# Reading a Ribonuclease Surface: Charge, Glycine and Exposed Backbone

The target is a ribonuclease from Actinomycetes, an enzyme family that cuts RNA. The chosen site poses a mixed chemical problem. One part is a cluster of positive charge, R67, R111 and R115, with a single acid, E99, among them. Another is a loop running from Y84 to G94, rich in small and polar residues, where much of what a binder can reach is main chain. A shorter loop, N36 to T39, lies alongside. A binder must satisfy charge in one place and uncharged backbone in another.

The binder is an antibody Fv, with a heavy chain (HC) and a light chain (LC). Everything here is computed, not measured: a model predicts the structures, and its rating of each interface stands in for binding. Residues are numbered sequentially along each chain, not by an antibody scheme.

Target sequence: MQTRQRPRRLWAKRLGVTASVFVSALGISALTTPANASTYDSCTVSGCSAARSANSIWQSDGYPGTRGWYDWPDGQCNFAGGTYYNNDGQLPAGDSFQEYDVYPRACGAHRDAYRIVVDLDTGEVWYSPDHYSDFYHL

Starting design, HC and LC: VH: EVQLQQSGPELVKPGASVKMSCKASGYTLSKYSIHWVKQKPGQGLEWIGFIGPNYGDTKYNEKFKGKATLTSDKSSSTAYMELSSLTSKDSAVYYCARLERKTYAFHYWGQGTTLTVSS VL: DVLMTQTPLSLPVSLGDQASISCRSSQSLLDNDDDNLLEWYLQKPGQSPKLLIYKASNRASGVPDRFSGSGSGTDFTLKISRVEAEDLGVYYCFQGLQRPFTFGGGTKLEIK

Structure prediction before any mutation:
């Protein structure tokens, strides 16, 4: 039902996007100082570059709030998951959040664990490589 | 080994306040939310609220706003719940539990604190 | 609030029987990744609740394989294939998707 969003629009961006899925940040171990419950003030771990690239595209799409698949460059799709509830309070508990997948794929394909989370109240964006266990500020 | 050790039973008079504790060991308290659950004798379970890990933010079930106040102290690895303006309806066992991020489930519970409010 | 309705309220069994407990939610419990955020807990007399099943169908560590959970969306079932004496107590379903988090009313598993 909710997977039938707007997959028909093809973004004009071509070269340079196809490898984003596999161009992890340098393999550098996270040297960020843990602030608290696995929430970090910066993003220098593997996947941060891909997360920033995905965020730029989601931002240009207007951070859609409707859950489903959206057009992505080079004939691919990516998934907007809708509300992130923050049920463990790891991010600011009073704010509203939306979550988005990082890595594009064929429309309707199985989703992986990589997410960005956008704070609708502050505009801050967080990357999670492990399905909301750790958050890195972008 | 993760453990949540709760404070002992409380017998209090109506109108008083009580502050009970949940001491965490085997992990860093500030890395997980602590949730509180009420169970009246012979009755079911009610979620009260949580205190979050990073900012110490709280969220309450609306039913318990103004009744319960959740705090924590990182230096003693202890979460607290204060119940105010006590009545006999507050007589219950109160549990603390740690929410696991990967499963979103309570794998670790305290043993419970029995509160009796009696005139 | 998400209402959690358990049936039956009391379930008398003989040891070795299969037991089946139903939980229905007033709203879908599917999260943004199509995981059902529905849990089952067992509370034995004088004890804290103990997690049996998370995400509708995953057994917690140390839970015997005679326990199984199933269902999706709004309808969920806990089954015990062969009831043992240690399984007696009150079973609660729980939703952890939308605040306030809510428990079902409980099902007391007891010997006939």
């Amino acid at each position: 039902m909710q997977t039938r969003q707007r997959p028909r629009r093809l973004w004009a961006k071509r070269l340079g996007v196809t490898a984003s899925v596999f161009v992890s940040a340098l393999g550098i171990s996270a040297l960020t100082t843990p602030a608290n419950a696995s929430t970090y003030d910066s993003c220098t771990v593997s996947g941060c570059s891909a997360a920033r690239s995905a965020n730029s595209i989601w931002q240009s799409d207007g951070y859609p709030g409707t859950r489903g698949w959206y057009d992505w460059p080079d004939g691919q799709c990516n998934f907007a998951g809708g509300t992130y509830y923050n049920n463990d309070g790891q991010l600011p508990a009073g704010d509203s959040f939306q979550e988005y997948d990082v890595y594009p794929r064929a429309c309707g394909a199985h989703r992986d664990a990589y997410r960005i989370v956008v704070d609708l109240d502050t505009g801050e964006v967080w990357y999670s490589p492990d399905h909301y266990s750790d958050f890195y500020h972008l | 080994e993760v453990q949540l050790q709760q404070s002992g039973p409380e017998l209090v008079k109506p109108g008083a306040s009580v502050k009970m504790s949940c001491k965490a060991s085997g992990y860093t308290l500030s890395k997980y939310s602590i949730h509180w659950v009420k169970q009246k004798p012979g009755q079911g379970l009610e979620w009260i609220g949580f205190i979050g890990p990073n900012y110490g933010d709280t969220k309450y079930n609306e039913k318990f706003k103004g009744k319960a106040t959740l705090t924590s102290d990182k230096s003693s690895s202890t979460a607290y719940m204060e119940l105010s303006s006590l009545t006999s309806k507050d007589s219950a066992v109160y549990y603390c539990a740690r929410l696991e991020r990967k499963t979103y489930a309570f794998h670790y519970w305290g043993q419970g604190t029995t509160l009796t409010v009696s005139s | 609030d998400v209402l959690m309705t358990q049936t039956p309220l009391s379930l008398p069994v003989s040891l070795g029987d299969q037991a089946s407990i139903s939980c229905r939610s007033s709203q879908s419990l599917l999260d943004n990744d199509d995981d059902n955020l529905l849990e089952w807990y067992l509370q034995k007399p004088g004890q804290s609740p103990k997690l049996l099943i998370y995400k509708a169908s995953n057994r917690a560590s140390g839970v015997p394989d005679r326990f199984s959970g199933s269902g999706s969306g709004t309808d969920f079932t806990l089954k015990i294939s062969r009831v043992e004496a240690e399984d007696l107590g009150v079973y609660y379903c729980f939703q952890g998707l939308q605040r306030p988090f809510t428990f079902g009313g409980g099902t007391k598993l007891e010997i006939k």

## CDR-H3 beside D88

The first variant carries HC R101Y / LC D31E, in CDR-H3 and CDR-L1. It is much less likely to bind than the parent sequence, by the model, and the parent stays. In the parent, HC R101 lies against the target's D88 and S133 and hydrogen-bonds to the S133 backbone, while LC D31 only grazes R67. The model settles on no reliable contacts for either replacement. Tyrosine lacks arginine's positive charge, which probably matters beside an acid, but the paired swap leaves the blame unassigned.

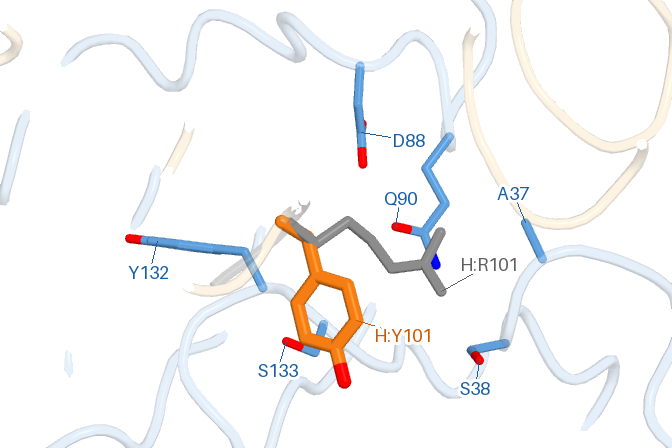
Close-up of HC R101Y laid onto the parent pose, near target residues D88, Q90 and S133; the old side chain is gray, the new one orange and the target blue. Here and below, any dashes link polar atoms that lie close in one sampled model; the text follows the consensus of the predictions, so the two can differ.

## CDR-H2 along the two loops

HC N54T is a single swap in CDR-H2. It is predicted to be helpful, and it is carried forward. N54 touches the target's N36 and hydrogen-bonds to T39 and to the Q90 backbone. T54 gives up the first two contacts, keeps the Q90 bond and rests against T39. Elsewhere, HC R101 now forms a salt bridge with D88, which may account for part of the gain.

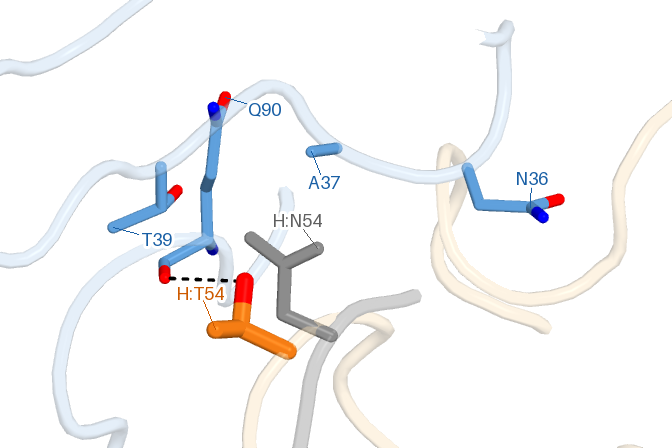
Close-up of HC N54T, with target residues N36, T39 and Q90.

Next come HC G52L / HC D57S, both in CDR-H2. The predicted effect is strongly negative, so the parent sequence is unchanged. G52 makes only slight contact with the target's D88 and G89; D57 sits against A93 and hydrogen-bonds to its backbone. Neither new residue is placed with confidence. Leucine's added bulk at position 52 may crowd the loop, though the loss of D57 could matter as much.

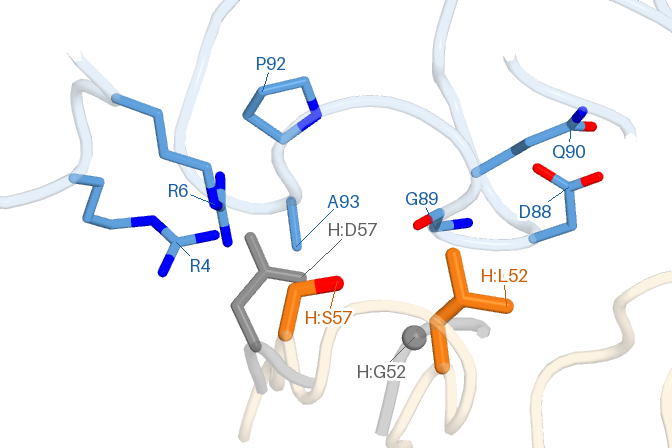
Close-up of HC G52L and HC D57S laid onto the parent pose, near target residues D88, G89 and A93.

The variant HC T28V / HC T54L changes CDR-H1 and CDR-H2 together. By the model it is far less likely to bind, and it is dropped. In the parent, T28 leans on the target's N36, and T54 holds the Q90 backbone while touching T39. The variant yields no dependable contacts at either position. Leucine's side chain cannot hydrogen-bond, so the link to Q90 is probably forfeited.

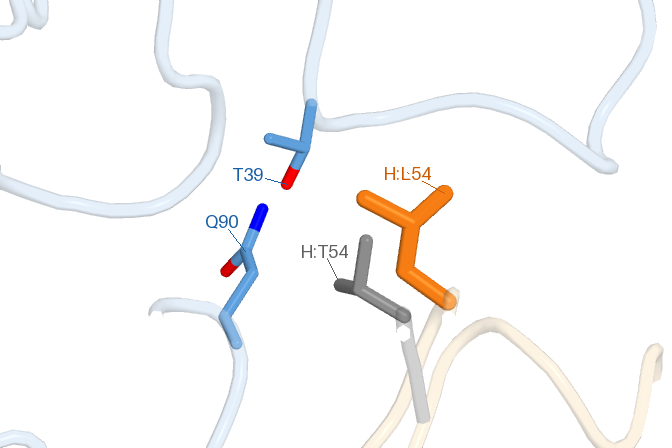
Close-up of HC T54L laid onto the parent pose, with target residues T39 and Q90.

## CDR-H2 and the light-chain flank

HC D57N / LC R99G spans both chains, in CDR-H2 and CDR-L3. It is predicted to be very harmful, and the parent sequence stands. D57 contacts the target's A93 as before, while LC R99 hydrogen-bonds to N87 and to the backbones of Y85, N86 and A93. The model finds no trustworthy arrangement for the replacements. Glycine has no side chain with which to make R99's bonds, a likely contributor, but the effect of D57N cannot be separated out.

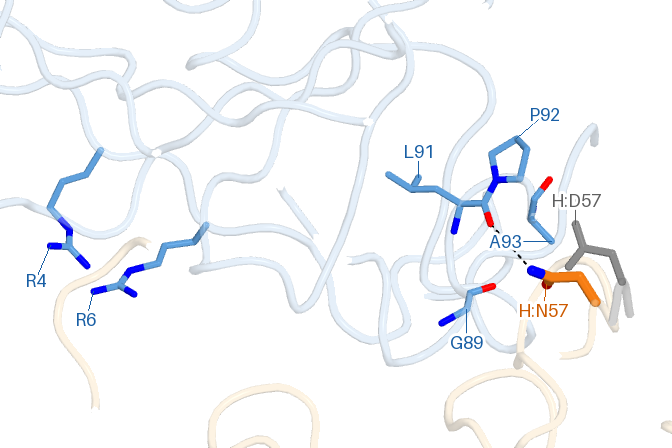
Close-up of HC D57N, with target residues G89, P92 and A93.

HC G52V / LC D34M pairs CDR-H2 with CDR-L1. Binding is again predicted to fall sharply, and neither swap is kept. G52 lies lightly near the target's D88 and G89, and LC D34 forms a salt bridge with R67. Both new side chains lack a confident placement. Methionine is uncharged and cannot replace that salt bridge; whether valine's bulk also hurts is not resolved.

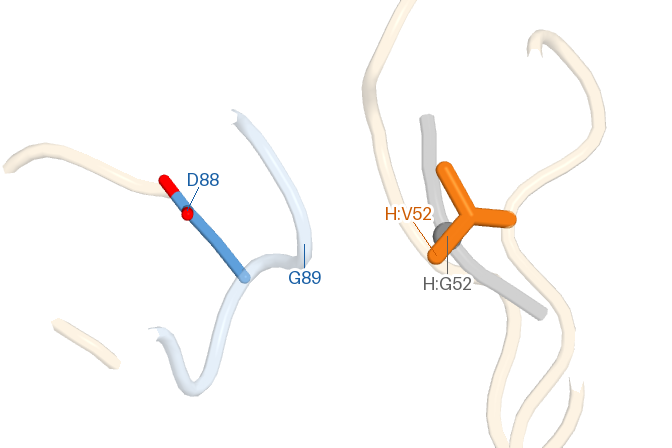
Close-up of HC G52V, with target residues D88 and G89.

HC F50M / HC D57G stays within CDR-H2. The model rates it much less likely to bind, so the parent remains. F50 rests on the target's G89 and A93, next to D57's bond to the A93 backbone. No reliable contacts emerge for the variant. Glycine at 57 has no side chain to make that bond, and methionine at 50 is not aromatic; either change could contribute.

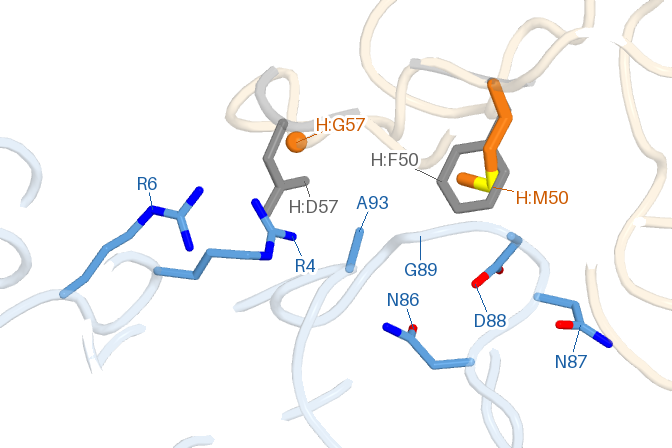
Close-up of HC F50M and HC D57G laid onto the parent pose, near target residues G89 and A93.

HC Y55F, alone in CDR-H2, removes only a hydroxyl group. The predicted effect is nonetheless strongly negative, and Y55 is retained. In the parent, Y55 lies against the target's L91 and P92; F55 has no confidently modelled contacts. Phenylalanine could in principle make the same greasy contact, and no hydrogen bond from Y55 is seen, so the contacts do not explain the size of the drop.

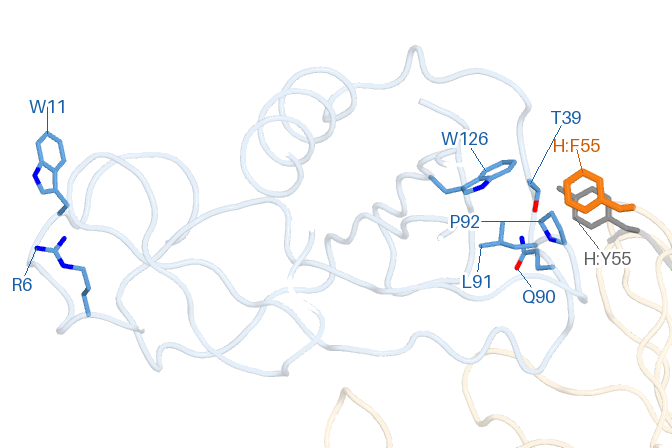
Close-up of HC Y55F, with target residues L91 and P92.

## CDR-L1 near E99, and the loop edges

LC N32E / LC Q98W alters CDR-L1 and CDR-L3. It is less likely to bind than the parent sequence, by the model, and is set aside. N32's backbone hydrogen-bonds to the target's R67 and R111, while its side chain bonds to E99 and to the T83 backbone. Q98 rests on Y85. Neither contact set is recovered with confidence. Glutamate adds a negative charge beside E99, so repulsion is a plausible cause, with Q98W a possible partner.

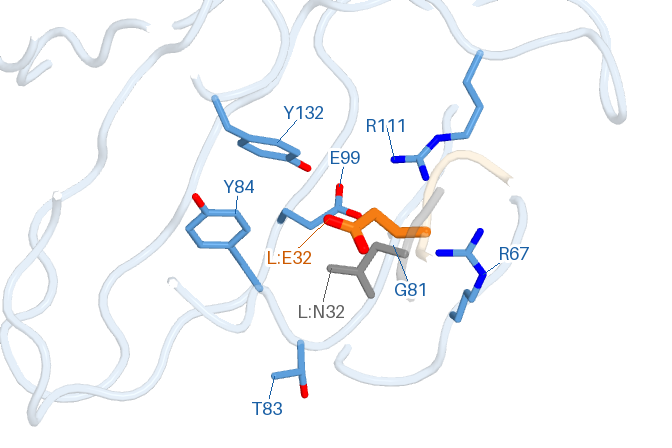
Close-up of LC N32E, with target residues R67, T83, E99 and R111.

HC T28S / LC F101L joins CDR-H1 and CDR-L3. This pair is predicted to be helpful and becomes part of the parent sequence. S28 still sits on the target's N36, as T28 did, while L101 keeps only a slight touch on N87 where F101 had a fuller contact. HC H35 gains a hydrogen bond to the N87 backbone. That new bond may offset the lost contact, but the share owed to each swap is unknown.

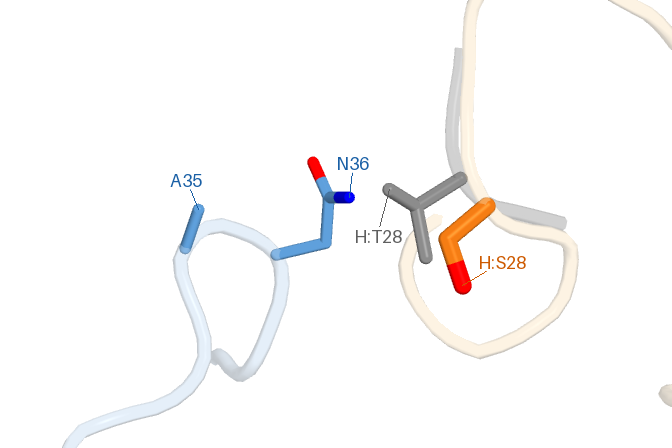
Close-up of HC T28S, with target residue N36.

## LC D33 among the arginines

HC L99M / LC D33N touches CDR-H3 and CDR-L1. Binding is predicted to weaken, and the parent is kept. M99 holds the same neighbours as L99, the target's N87 and D88. D33 forms salt bridges with R111 and R115 and hydrogen-bonds to H131, despite lying close to the like-charged E99. N33 keeps only the H131 contacts. Neutral asparagine cannot form salt bridges, the likeliest reason for the decline, although HC R101 also loses its salt bridge with D88.

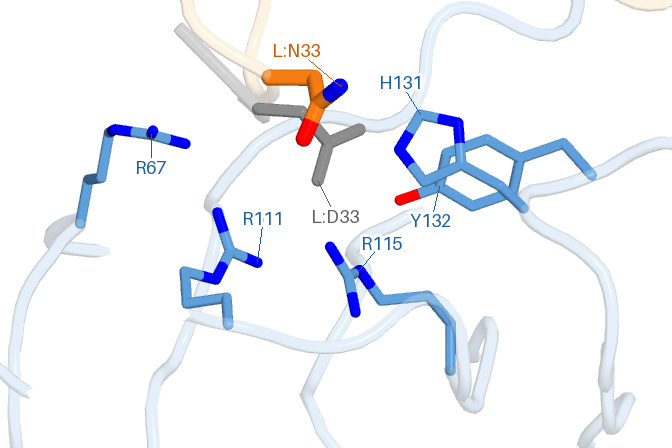
Close-up of LC D33N, with target residues R111, R115 and H131.

HC H35T / LC D33N repeats that light-chain swap beside a different partner in CDR-H1. This time the predicted harm is large, and the parent sequence again stands. H35 hydrogen-bonds to the target's N87 backbone, and D33 has the charged contacts just described. Neither replacement is confidently placed. Losing D33's charge probably contributes here too; the drop is steeper than with L99M, but H35T is never tested alone.

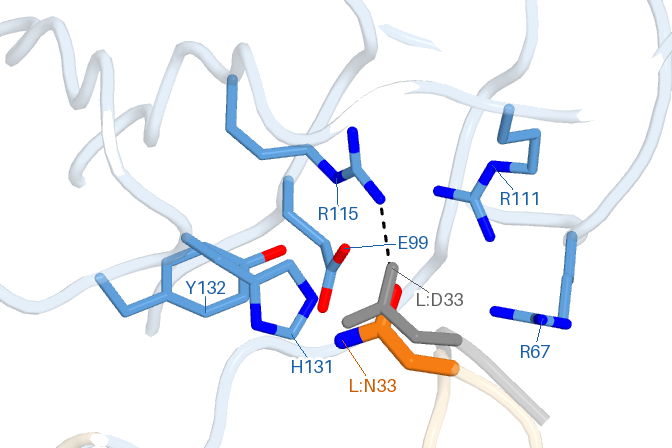
Close-up of LC D33N, with target residues E99, R111, R115 and H131.

## The centre: N87, D88 and their neighbours

HC S33A / LC R99Q trims CDR-H1 and CDR-L3. The model considers this variant more likely to bind, and both swaps are carried forward. S33 hydrogen-bonds to the target's D88 backbone; A33 merely touches D88. Q99 keeps R99's bonds to N87 and the Y85 backbone but loses the one to N86. With fewer contacts on both sides, the modelled interface does not explain the improvement.

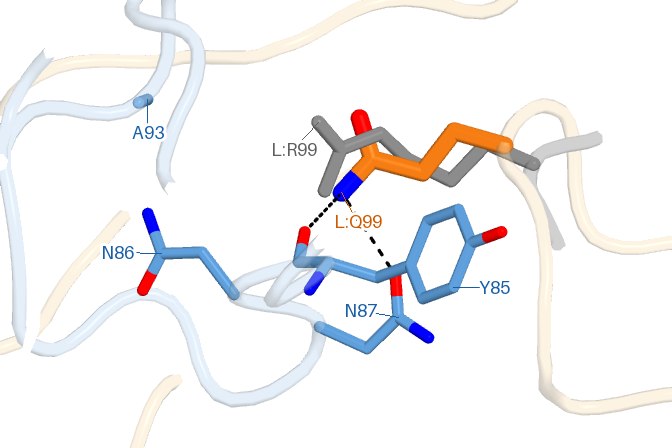
Close-up of LC R99Q, with target residues Y85, N86 and N87.

HC R101Y / LC L97N returns to CDR-H3, now with a CDR-L3 partner. It is predicted to be harmful, and the parent is retained. R101 has a salt bridge with the target's D88, hydrogen bonds to S38 and Q90, and contact with S133. Y101 lies against A37, D88 and Q90 instead. N97 keeps its backbone bond to N87 but leaves Y85. Tyrosine cannot supply the lost positive charge, a probable cost, though L97N may add to it.

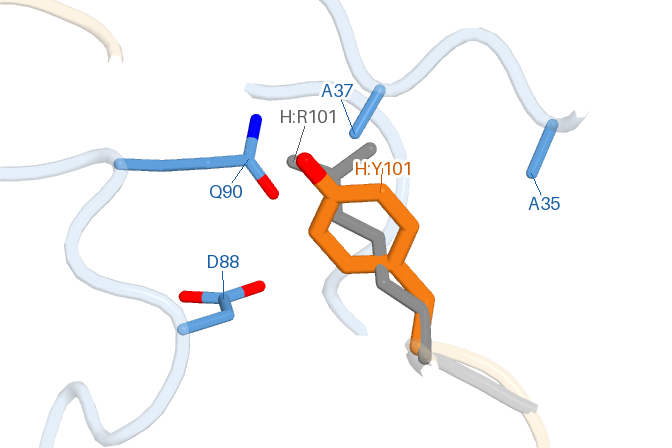
Close-up of HC R101Y, the old binder laid onto the new pose, with target residues A37, D88 and Q90.

HC Y104L / LC L37M changes CDR-H3 and CDR-L1. The predicted effect is positive, and both swaps join the parent sequence. Y104 only brushes the target's Y132, and L104 only brushes D88; position 37 has no lasting target contact with either residue. HC D57 gains contact with P92, while HC L99 loses N87 and HC R101 loses its bond to Q90. These small exchanges do not clearly account for the gain.

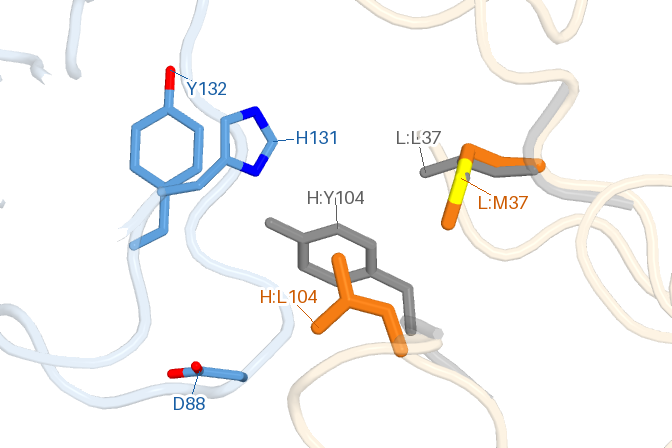
Close-up of HC Y104L and LC L37M, with target residues D88, H131 and Y132.

That last variant is the best overall, and is predicted to be far more likely to bind than the starting design. It carries HC T28S, S33A, N54T and Y104L, with LC L37M, R99Q and F101L.

Final design, HC and LC: VH: EVQLQQSGPELVKPGASVKMSCKASGYSLSKYAIHWVKQKPGQGLEWIGFIGPTYGDTKYNEKFKGKATLTSDKSSSTAYMELSSLTSKDSAVYYCARLERKTLAFHYWGQGTTLTVSS VL: DVLMTQTPLSLPVSLGDQASISCRSSQSLLDNDDDNMLEWYLQKPGQSPKLLIYKASNRASGVPDRFSGSGSGTDFTLKISRVEAEDLGVYYCFQGLQQPLTFGGGTKLEIK

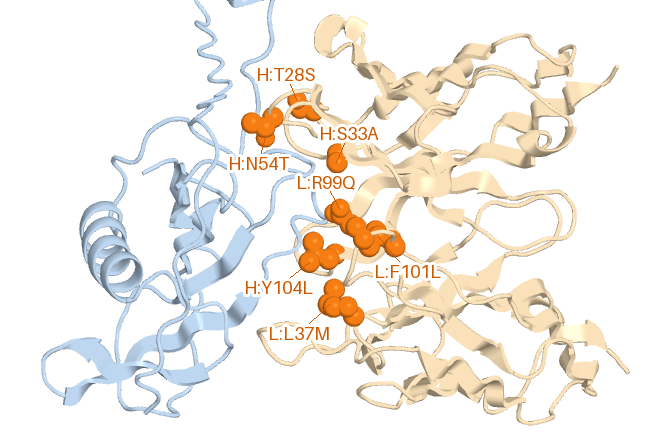
The whole final complex, target pale blue and binder pale orange, with side chains that differ from the start as orange spheres.

## What this target wants from a binder

The predictions favor acids facing the arginines: LC D33 toward R111 and R115, and LC D34 toward R67. Both variants with D33N fare worse, as does the one with D34M, always with a second swap present. Near E99, they favor a neutral, polar LC N32 over a further acid.

On the heavy chain, a positive residue at 101 suits D88; tyrosine there accompanies a decline twice. Position 54 favors a small polar side chain that can reach the Q90 backbone, with threonine preferred to asparagine. D57, which bonds to the A93 backbone, is best left alone: serine, asparagine and glycine all appear in poor variants, though never by themselves. Y55 has the clearest single-swap warning, even without a clear mechanism. An aromatic F50 and a glycine at 52 also look worth keeping, on less certain evidence.

In CDR-L3, position 99 appears to need a side chain that can hydrogen-bond to N87 and the Y85 backbone; glutamine is compatible with a gain, while glycine appears in a much weaker variant. L97's contact with Y85 also seems worth preserving.

What to avoid, then, is removing charge where the target offers its opposite, placing more negative charge beside E99, and adding bulk near G89. Positions with slight contact, such as HC 104, appear more tolerant, but a longer contact list is no guarantee of a better prediction.